Engineer: The target is an HMA domain-containing protein from Alphaproteobacteria: MKKFKNAILMTTLLIGLSLTSNMAFANTPSQALVTVNGLVCDFCARALDKVFTKQEAVEDIDVNLDTKLITIDFKPEQSLEEEKIKELITDSGYDVVDVEFKE

The starting design is an 87-residue minibinder: SSMAKLVDFIFDVLFELRDKPDNRDFYKFFMKKLKDFFKNNPDPSFKDLKKFLKKAFDEYKKKSGNYSKEIEEARKKMLKMVDIFQN

Co-folded model of the target and the binder:
Amino acid sequence: MKKFKNAILMTTLLIGLSLTSNMAFANTPSQALVTVNGLVCDFCARALDKVFTKQEAVEDIDVNLDTKLITIDFKPEQSLEEEKIKELITDSGYDVVDVEFKE
Amino acid sequence: SSMAKLVDFIFDVLFELRDKPDNRDFYKFFMKKLKDFFKNNPDPSFKDLKKFLKKAFDEYKKKSGNYSKEIEEARKKMLKMVDIFQN
Repeated sequence: MKKFKNAILMTTLLIGLSLTSNMAFANTPSQALVTVNGLVCDFCARALDKVFTKQEAVEDIDVNLDTKLITIDFKPEQSLEEEKIKELITDSGYDVVDVEFKE
Repeated sequence: SSMAKLVDFIFDVLFELRDKPDNRDFYKFFMKKLKDFFKNNPDPSFKDLKKFLKKAFDEYKKKSGNYSKEIEEARKKMLKMVDIFQN
């Protein structure tokens, strides 16, 4: 005896996998590139070198007098907030033109 | 150069002062004065720098009620180091 079973399984497996998107916001940048006004002398480079190398998050700093660009290399998974970078530079008597973070 | 080494020492002293919150107003004042001095005197003599340092410390002392012991110690360190480099 063979019977065909009409089982209408409305399988609404519309289970949206709500993976927590807590990782969607921030990558820790590896560098900050800072453009400043008034960066014209070796004296200026020495001041900024001292200020930034004292910060725990900073691995290295490069001050290019020709391009007026400061490159701040951060330690792994560390950084400085833009407002902290501006504070340190402004406290040292320079004007910040731009801050760009790089991964 | 001898001037570059002296300037580096001055910044080391200033940065140590900045570590204490009570001295941050002095740090800001002195950094601005120092920057303006080198902008206007790109190749100063040791005598010019010494005169500038004395004047800058005196100016802050007159204007501020917060001339700390650390600031006076910094003044002594800087002037002593200038004297060493002048010899």

What does the site look like?

Analyst: The target's helices present nonpolar Phe43, Ala47, Val51 and Leu88, basic Arg46, Lys50 and Lys54, and acidic Glu87 and Asp91. Its loops add Val40, Gln55, Gly93 and Tyr94. All structures and outcomes here are computed predictions, not measurements. The starting binder cannot be placed reliably on the target.

Engineer: The first trial changes binder Phe11 to Ala, in helix 1. What happens?

Analyst: Computed binding is essentially unchanged, and the start remains the baseline, the best design so far. Neither the ring nor the methyl group gives a dependable pose, so there are no contacts to compare.

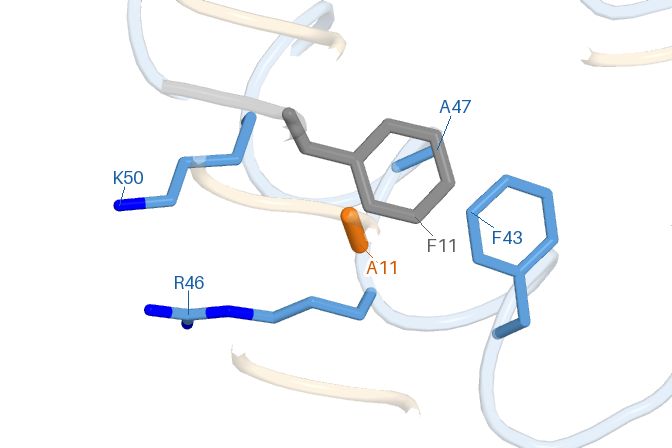
Phe11 to Ala, with the old side chain gray, the new one orange, and target Phe43, Arg46, Ala47 and Lys50 blue. These views use one predicted model apiece and draw its polar contacts as dashes; the text goes by what most predictions agree on, which may be fewer bonds.

Engineer: What about Lys35 to Thr with Phe38 to Met, in the binder's helix 2?

Analyst: The pair is about level by the score and is not kept. Removing a charge and a ring leaves the binder's placement unresolved.

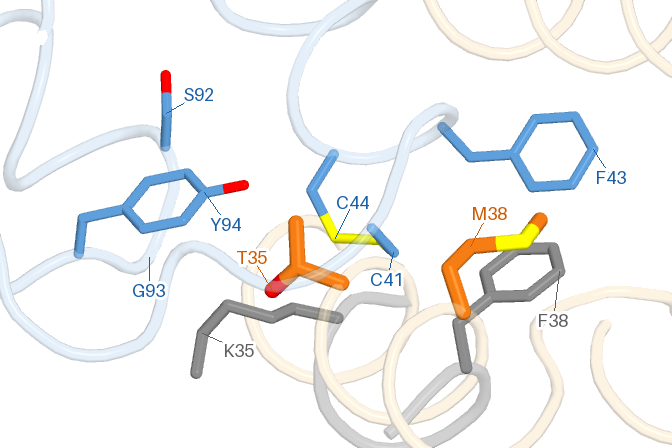
Lys35 to Thr and Phe38 to Met, with target Phe43, Cys44, Gly93 and Tyr94.

Engineer: And binder Phe11 to Tyr?

Analyst: Computed binding goes up sharply, making this the baseline. A credible pose appears, with Tyr11 hydrogen bonding to the backbone of target Phe43 and lying against target Arg46, Ala47 and Lys50. The hydroxyl is the only addition, so its bond probably helps fix the ring in place.

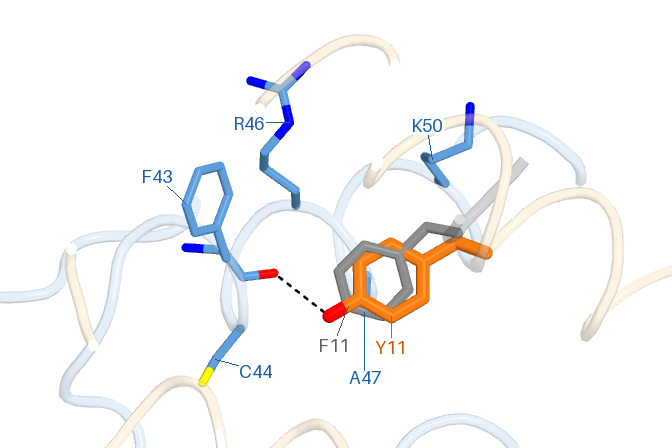
Phe11 to Tyr, with target Phe43, Arg46, Ala47 and Lys50.

Engineer: How do Ala4 to Gly and Asp8 to Leu fare together, in the binder's helix 1?

Analyst: They are strongly disfavored by the calculation. Position 4 only grazes the target either way. Leu8 still touches target Arg46 and Lys50 but cannot make the aspartate's salt bridge to Arg46, and binder Tyr11 loses contact with that lysine. The lost charge or glycine's tendency to loosen helices could be responsible.

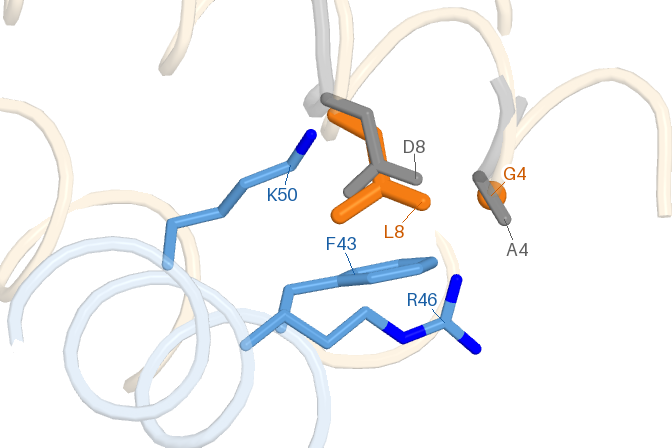
Ala4 to Gly and Asp8 to Leu, with target Phe43, Arg46 and Lys50.

Engineer: Further along that helix, what does Arg18 to Tyr do?

Analyst: It is superior by the score and joins the baseline. The arginine hardly reaches target Val51 and Leu88, whereas the tyrosine rests on target Leu88 and Asp91 and hydrogen bonds to Glu87 and Asp91. A ring with a polar tip seems to suit this mixed patch. Binder Tyr27 and Lys35 also gain hydrogen bonds to target Ser92 and Gly93, respectively, although binder Arg24 loses its salt bridge to target Asp91.

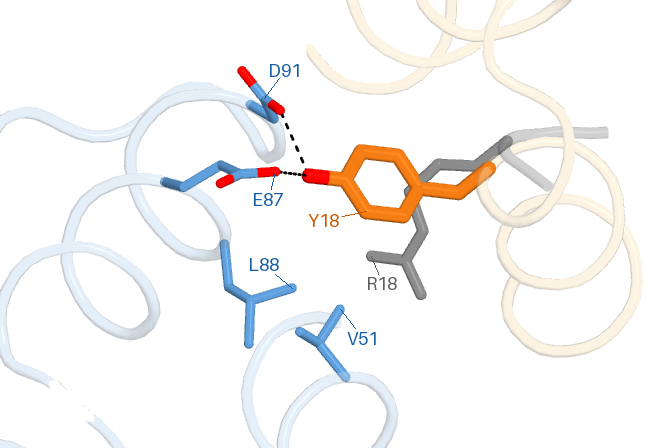
Arg18 to Tyr, with target Val51, Glu87, Leu88 and Asp91.

Engineer: What comes of binder Tyr11 to Pro with Phe38 to Tyr?

Analyst: Computed binding goes down steeply. Pro11 lacks the hydrogen bond to target Phe43 and the contact with Lys50, while binder Tyr38 stays on target Phe43 and adds Cys41. Proline may also distort helix 1, but this trial cannot separate the two substitutions.

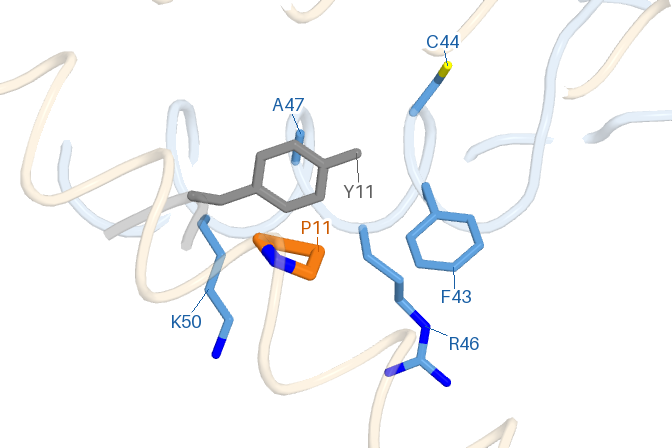
Tyr11 to Pro, with target Phe43, Arg46, Ala47 and Lys50.

Engineer: And binder Ala4 to Met, alone?

Analyst: That is inferior by the score. Methionine settles against target Phe43 and Arg46, which alanine only brushes. The added contact does not explain the decline.

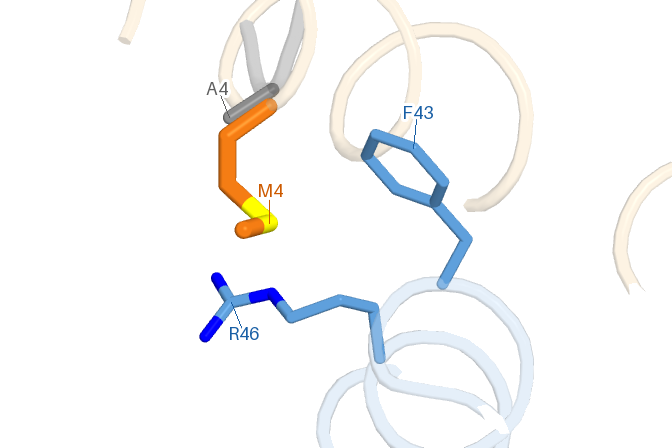
Ala4 to Met, with target Phe43 and Arg46.

Engineer: What about binder Tyr11 to Arg, plus Met31 to Pro in helix 2?

Analyst: The calculation heavily disfavors them, and no reliable pose remains. In the baseline, Tyr11 bonds to the target backbone and Met31 touches target Ser92. Arginine may be repelled by target Arg46 and Lys50, and proline may disrupt its helix, so either could contribute.

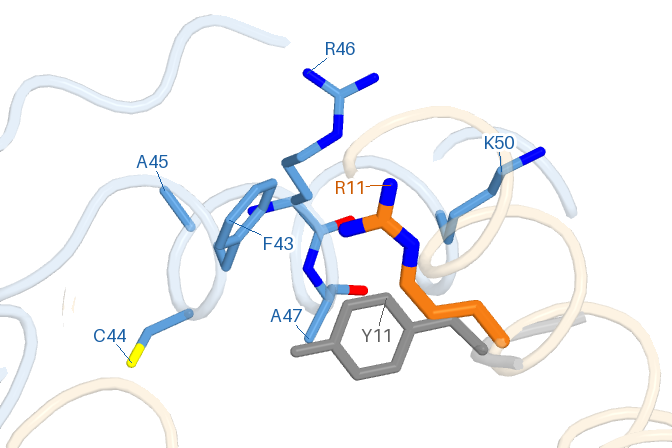
Tyr11 to Arg, with the variant laid onto the earlier design's pose, beside target Phe43, Arg46 and Lys50.

Engineer: How does binder Lys35 to Tyr compare with the baseline?

Analyst: Computed binding goes down. The tyrosine keeps contact with target Cys44 and Tyr94, but trades a backbone hydrogen bond to target Gly93 for one to target Gly38, which it also leans on. Flexible lysine may fit beside Gly93 more comfortably than a rigid ring.

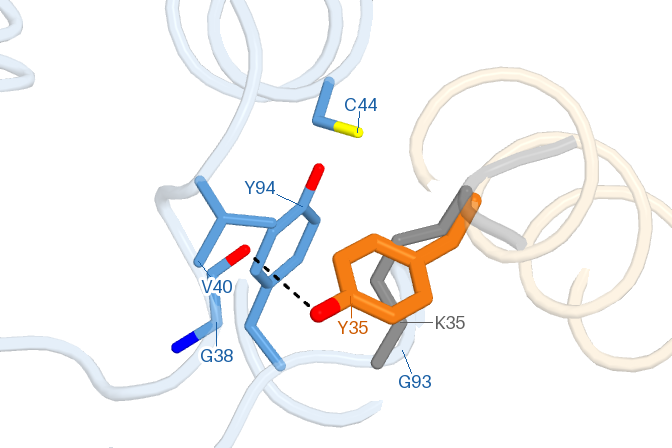
Lys35 to Tyr, with target Gly38, Cys44, Gly93 and Tyr94.

Engineer: A turn further along helix 2, what about Lys39 to Ser?

Analyst: The calculation has no real preference, so the baseline stands. Lysine touches target Val40, while the shorter serine only skims that region. Binder Asp12 also loses its salt bridge to target Lys54, with little net effect.

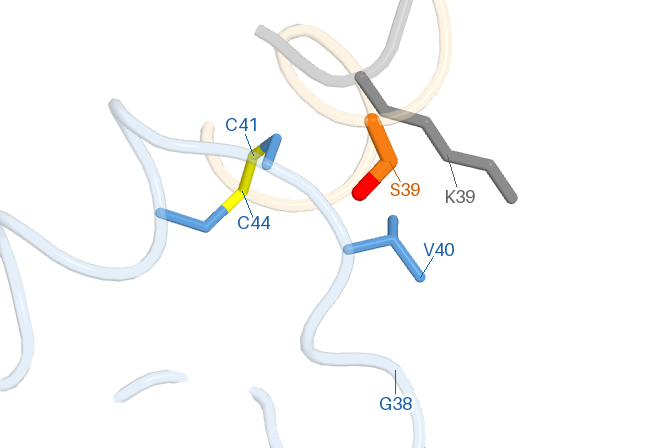
Lys39 to Ser, with target Gly38, Val40, Cys41 and Cys44.

Engineer: What does binder Tyr18 to Lys give?

Analyst: It is disfavored by the calculation. Lysine scarcely meets target Leu88 and loses the tyrosine's hydrogen bonds to target Glu87 and Asp91. Since arginine also trails tyrosine here, a positive charge near these acids seems a poor replacement for the ring and hydroxyl.

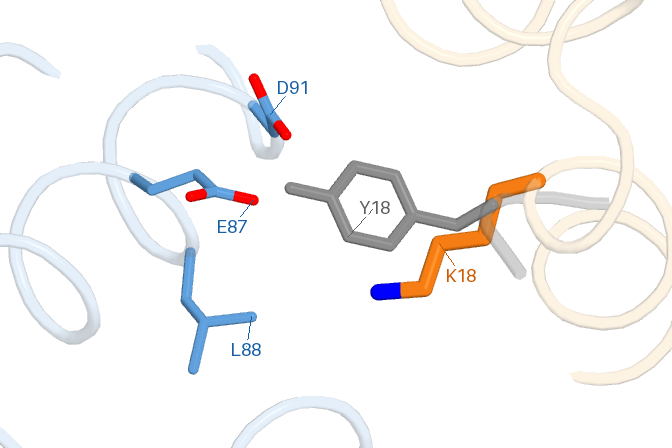
Tyr18 to Lys, with target Glu87, Leu88 and Asp91.

Engineer: And Phe15 to Tyr with Asp19 to Gln, both in the binder's helix 1?

Analyst: The pair is favored by the calculation, and both enter the baseline. Tyr15 keeps the ring's contacts with target Val51 and Lys54 and adds a hydrogen bond to Gln55, though binder Tyr18 loses its bond to target Glu87. Position 19 has no lasting target contact before or after. The new hydroxyl is a plausible cause, but removing the charge at 19 could also matter.

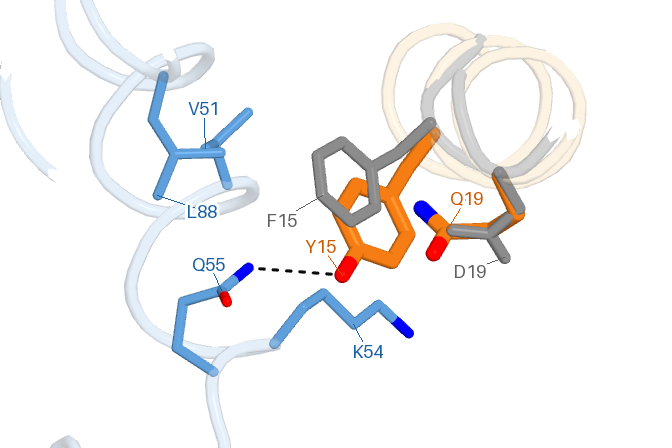
Phe15 to Tyr and Asp19 to Gln, with target Val51, Lys54 and Gln55.

Engineer: What happens with binder Tyr11 to Trp?

Analyst: It is far inferior by the score. Tryptophan retains both the backbone bond to target Phe43 and the contacts with Arg46, Ala47 and Lys50, so its own contacts do not explain the drop. Its bulk may shift the interface, as binder Asp12 loses its salt bridge to target Lys54 and binder Pro44 leaves target Phe43.

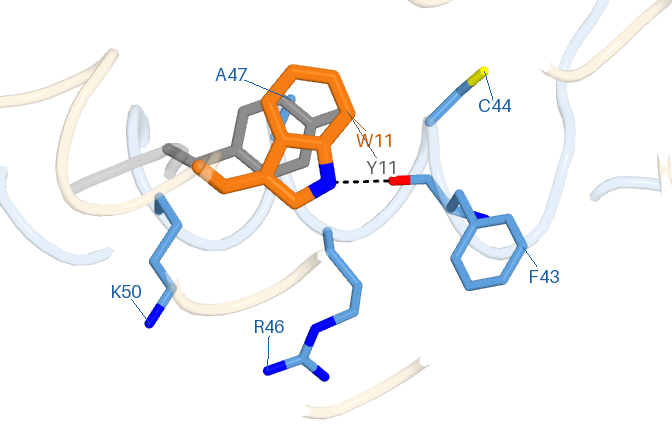
Tyr11 to Trp, with target Phe43, Arg46, Ala47 and Lys50.

Engineer: How does binder Lys39 to Ser behave on this baseline?

Analyst: Computed binding again holds about steady, and lysine stays. Contact with target Val40 fades, and binder Arg24 and Lys28 lose salt bridges to target Glu87 and Asp91, while binder Lys35 gains packing against target Gly93. The long side chain at 39 appears dispensable.

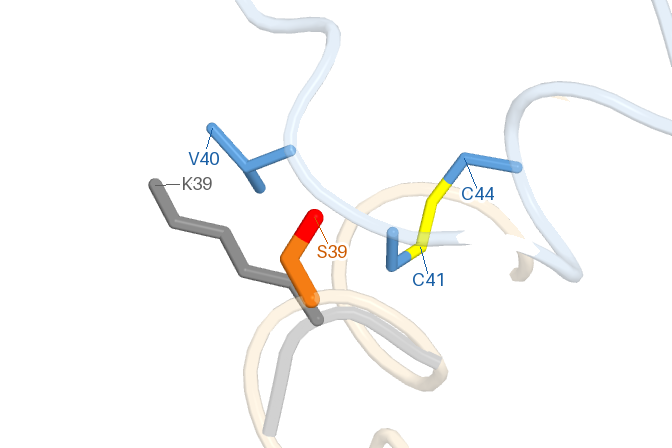
Lys39 to Ser, with target Val40, Cys41 and Cys44.

Engineer: And binder Tyr11 to Met?

Analyst: Computed binding goes down by a wide margin. Methionine still covers target Arg46, Ala47 and Lys50, but offers no hydrogen bond to the Phe43 backbone. Binder Asp12 and Tyr15 also lose their polar links to target Lys54 and Gln55. Nonpolar contact alone seems insufficient here.

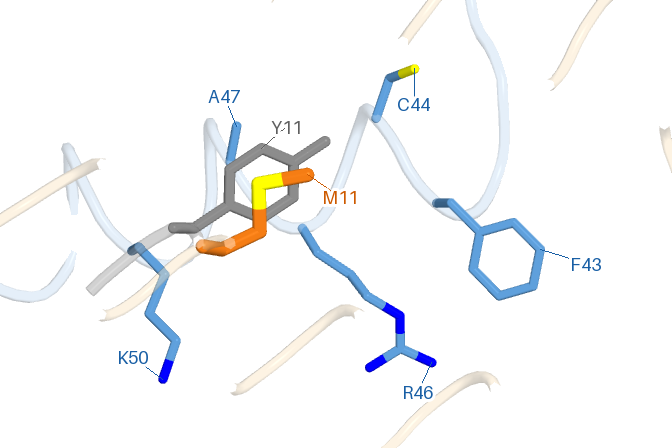
Tyr11 to Met, with target Phe43, Arg46, Ala47 and Lys50.

Engineer: What about Val7 to Trp, a turn earlier in helix 1?

Analyst: The calculation strongly disfavors it. Both side chains touch target Phe43, but binder Asp8 switches its salt bridge from target Arg46 to Lys50, and the polar links to target Lys54 and Gln55 disappear. The large ring may push the helix out of position.

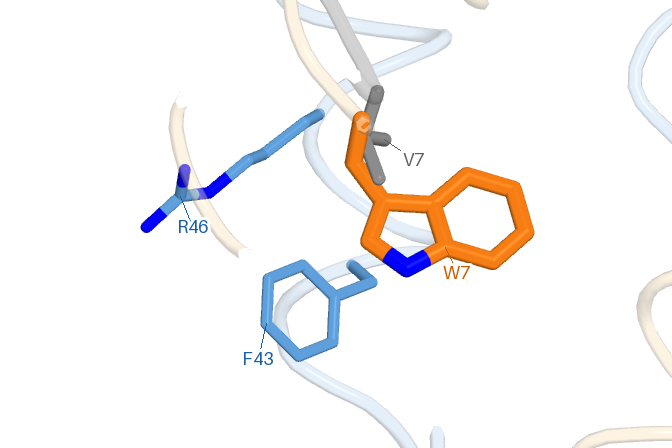
Val7 to Trp, with target Phe43 and Arg46.

Engineer: In the binder's helix 2, what does Arg24 to Lys do?

Analyst: It roughly ties by the score and is not carried forward. Lysine keeps the salt bridge to target Glu87 and adds one to Asp91, suggesting that either positive side chain serves.

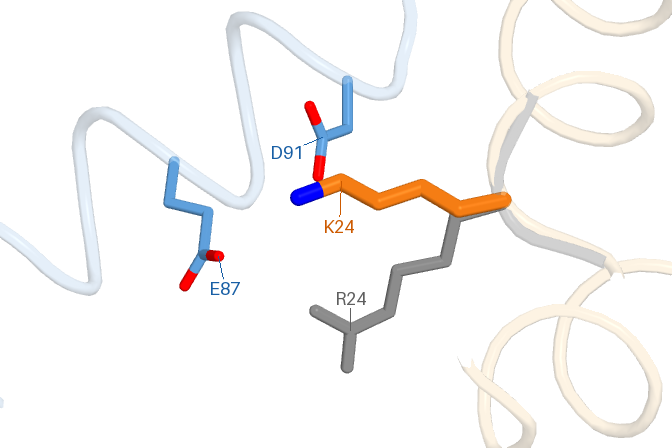
Arg24 to Lys, with target Glu87 and Asp91.

Engineer: And binder Val7 to Gln?

Analyst: This substitution is much inferior by the score. Glutamine still meets target Phe43, but binder Met3 loses that contact, binder Tyr27 its bond to target Ser92, and binder Lys35 its contact with target Tyr94. Taken with tryptophan, this suggests that position 7 needs a compact nonpolar side chain.

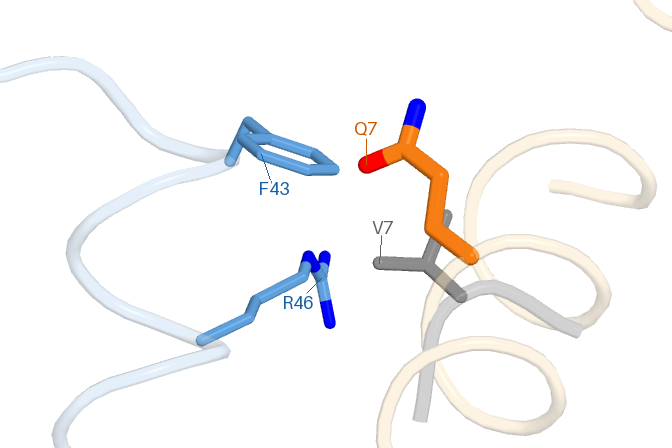
Val7 to Gln, with target Phe43 and Arg46.

Engineer: Which design is best overall?

Analyst: The one carrying Phe11 to Tyr, Arg18 to Tyr, Phe15 to Tyr and Asp19 to Gln. It is far superior to the start by the score, and its interface is confidently predicted. Its sequence is: SSMAKLVDFIYDVLYELYQKPDNRDFYKFFMKKLKDFFKNNPDPSFKDLKKFLKKAFDEYKKKSGNYSKEIEEARKKMLKMVDIFQN

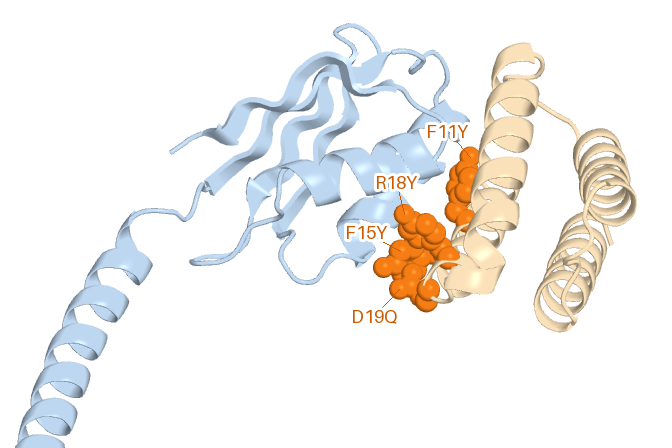
The final complex, with the target pale blue, the binder pale orange, and side chains that differ from the start as orange spheres.

Engineer: So what does this target want from a binder?

Analyst: The predictions favor a row of tyrosines on helix 1, each combining packing with a hydrogen bond. Binder Tyr11, bonded to the backbone of target Phe43, has the strongest support. Tyr18 suits target Leu88 and Asp91, while Tyr15, introduced only alongside Gln19, reaches target Gln55. Around them, the predictions favor compact Val7 against target Phe43, and the acids at binder positions 8 and 12 pair with target Arg46, Lys50 and Lys54.

On helix 2, the favored design sets positive side chains at 24 and 28 opposite target Glu87 and Asp91. Its Tyr27 and Met31 meet target Ser92, Lys35 bonds to target Gly93, and Phe38 rests on target Phe43. Position 39 tolerates serine.

The predictions argue against replacing binder Tyr11, or placing tryptophan or glutamine at 7, a positive charge at 18, methionine at 4 or tyrosine at 35. Helix prolines, glycine at 4 and leucine at 8 also look risky, though each appears only in a paired substitution.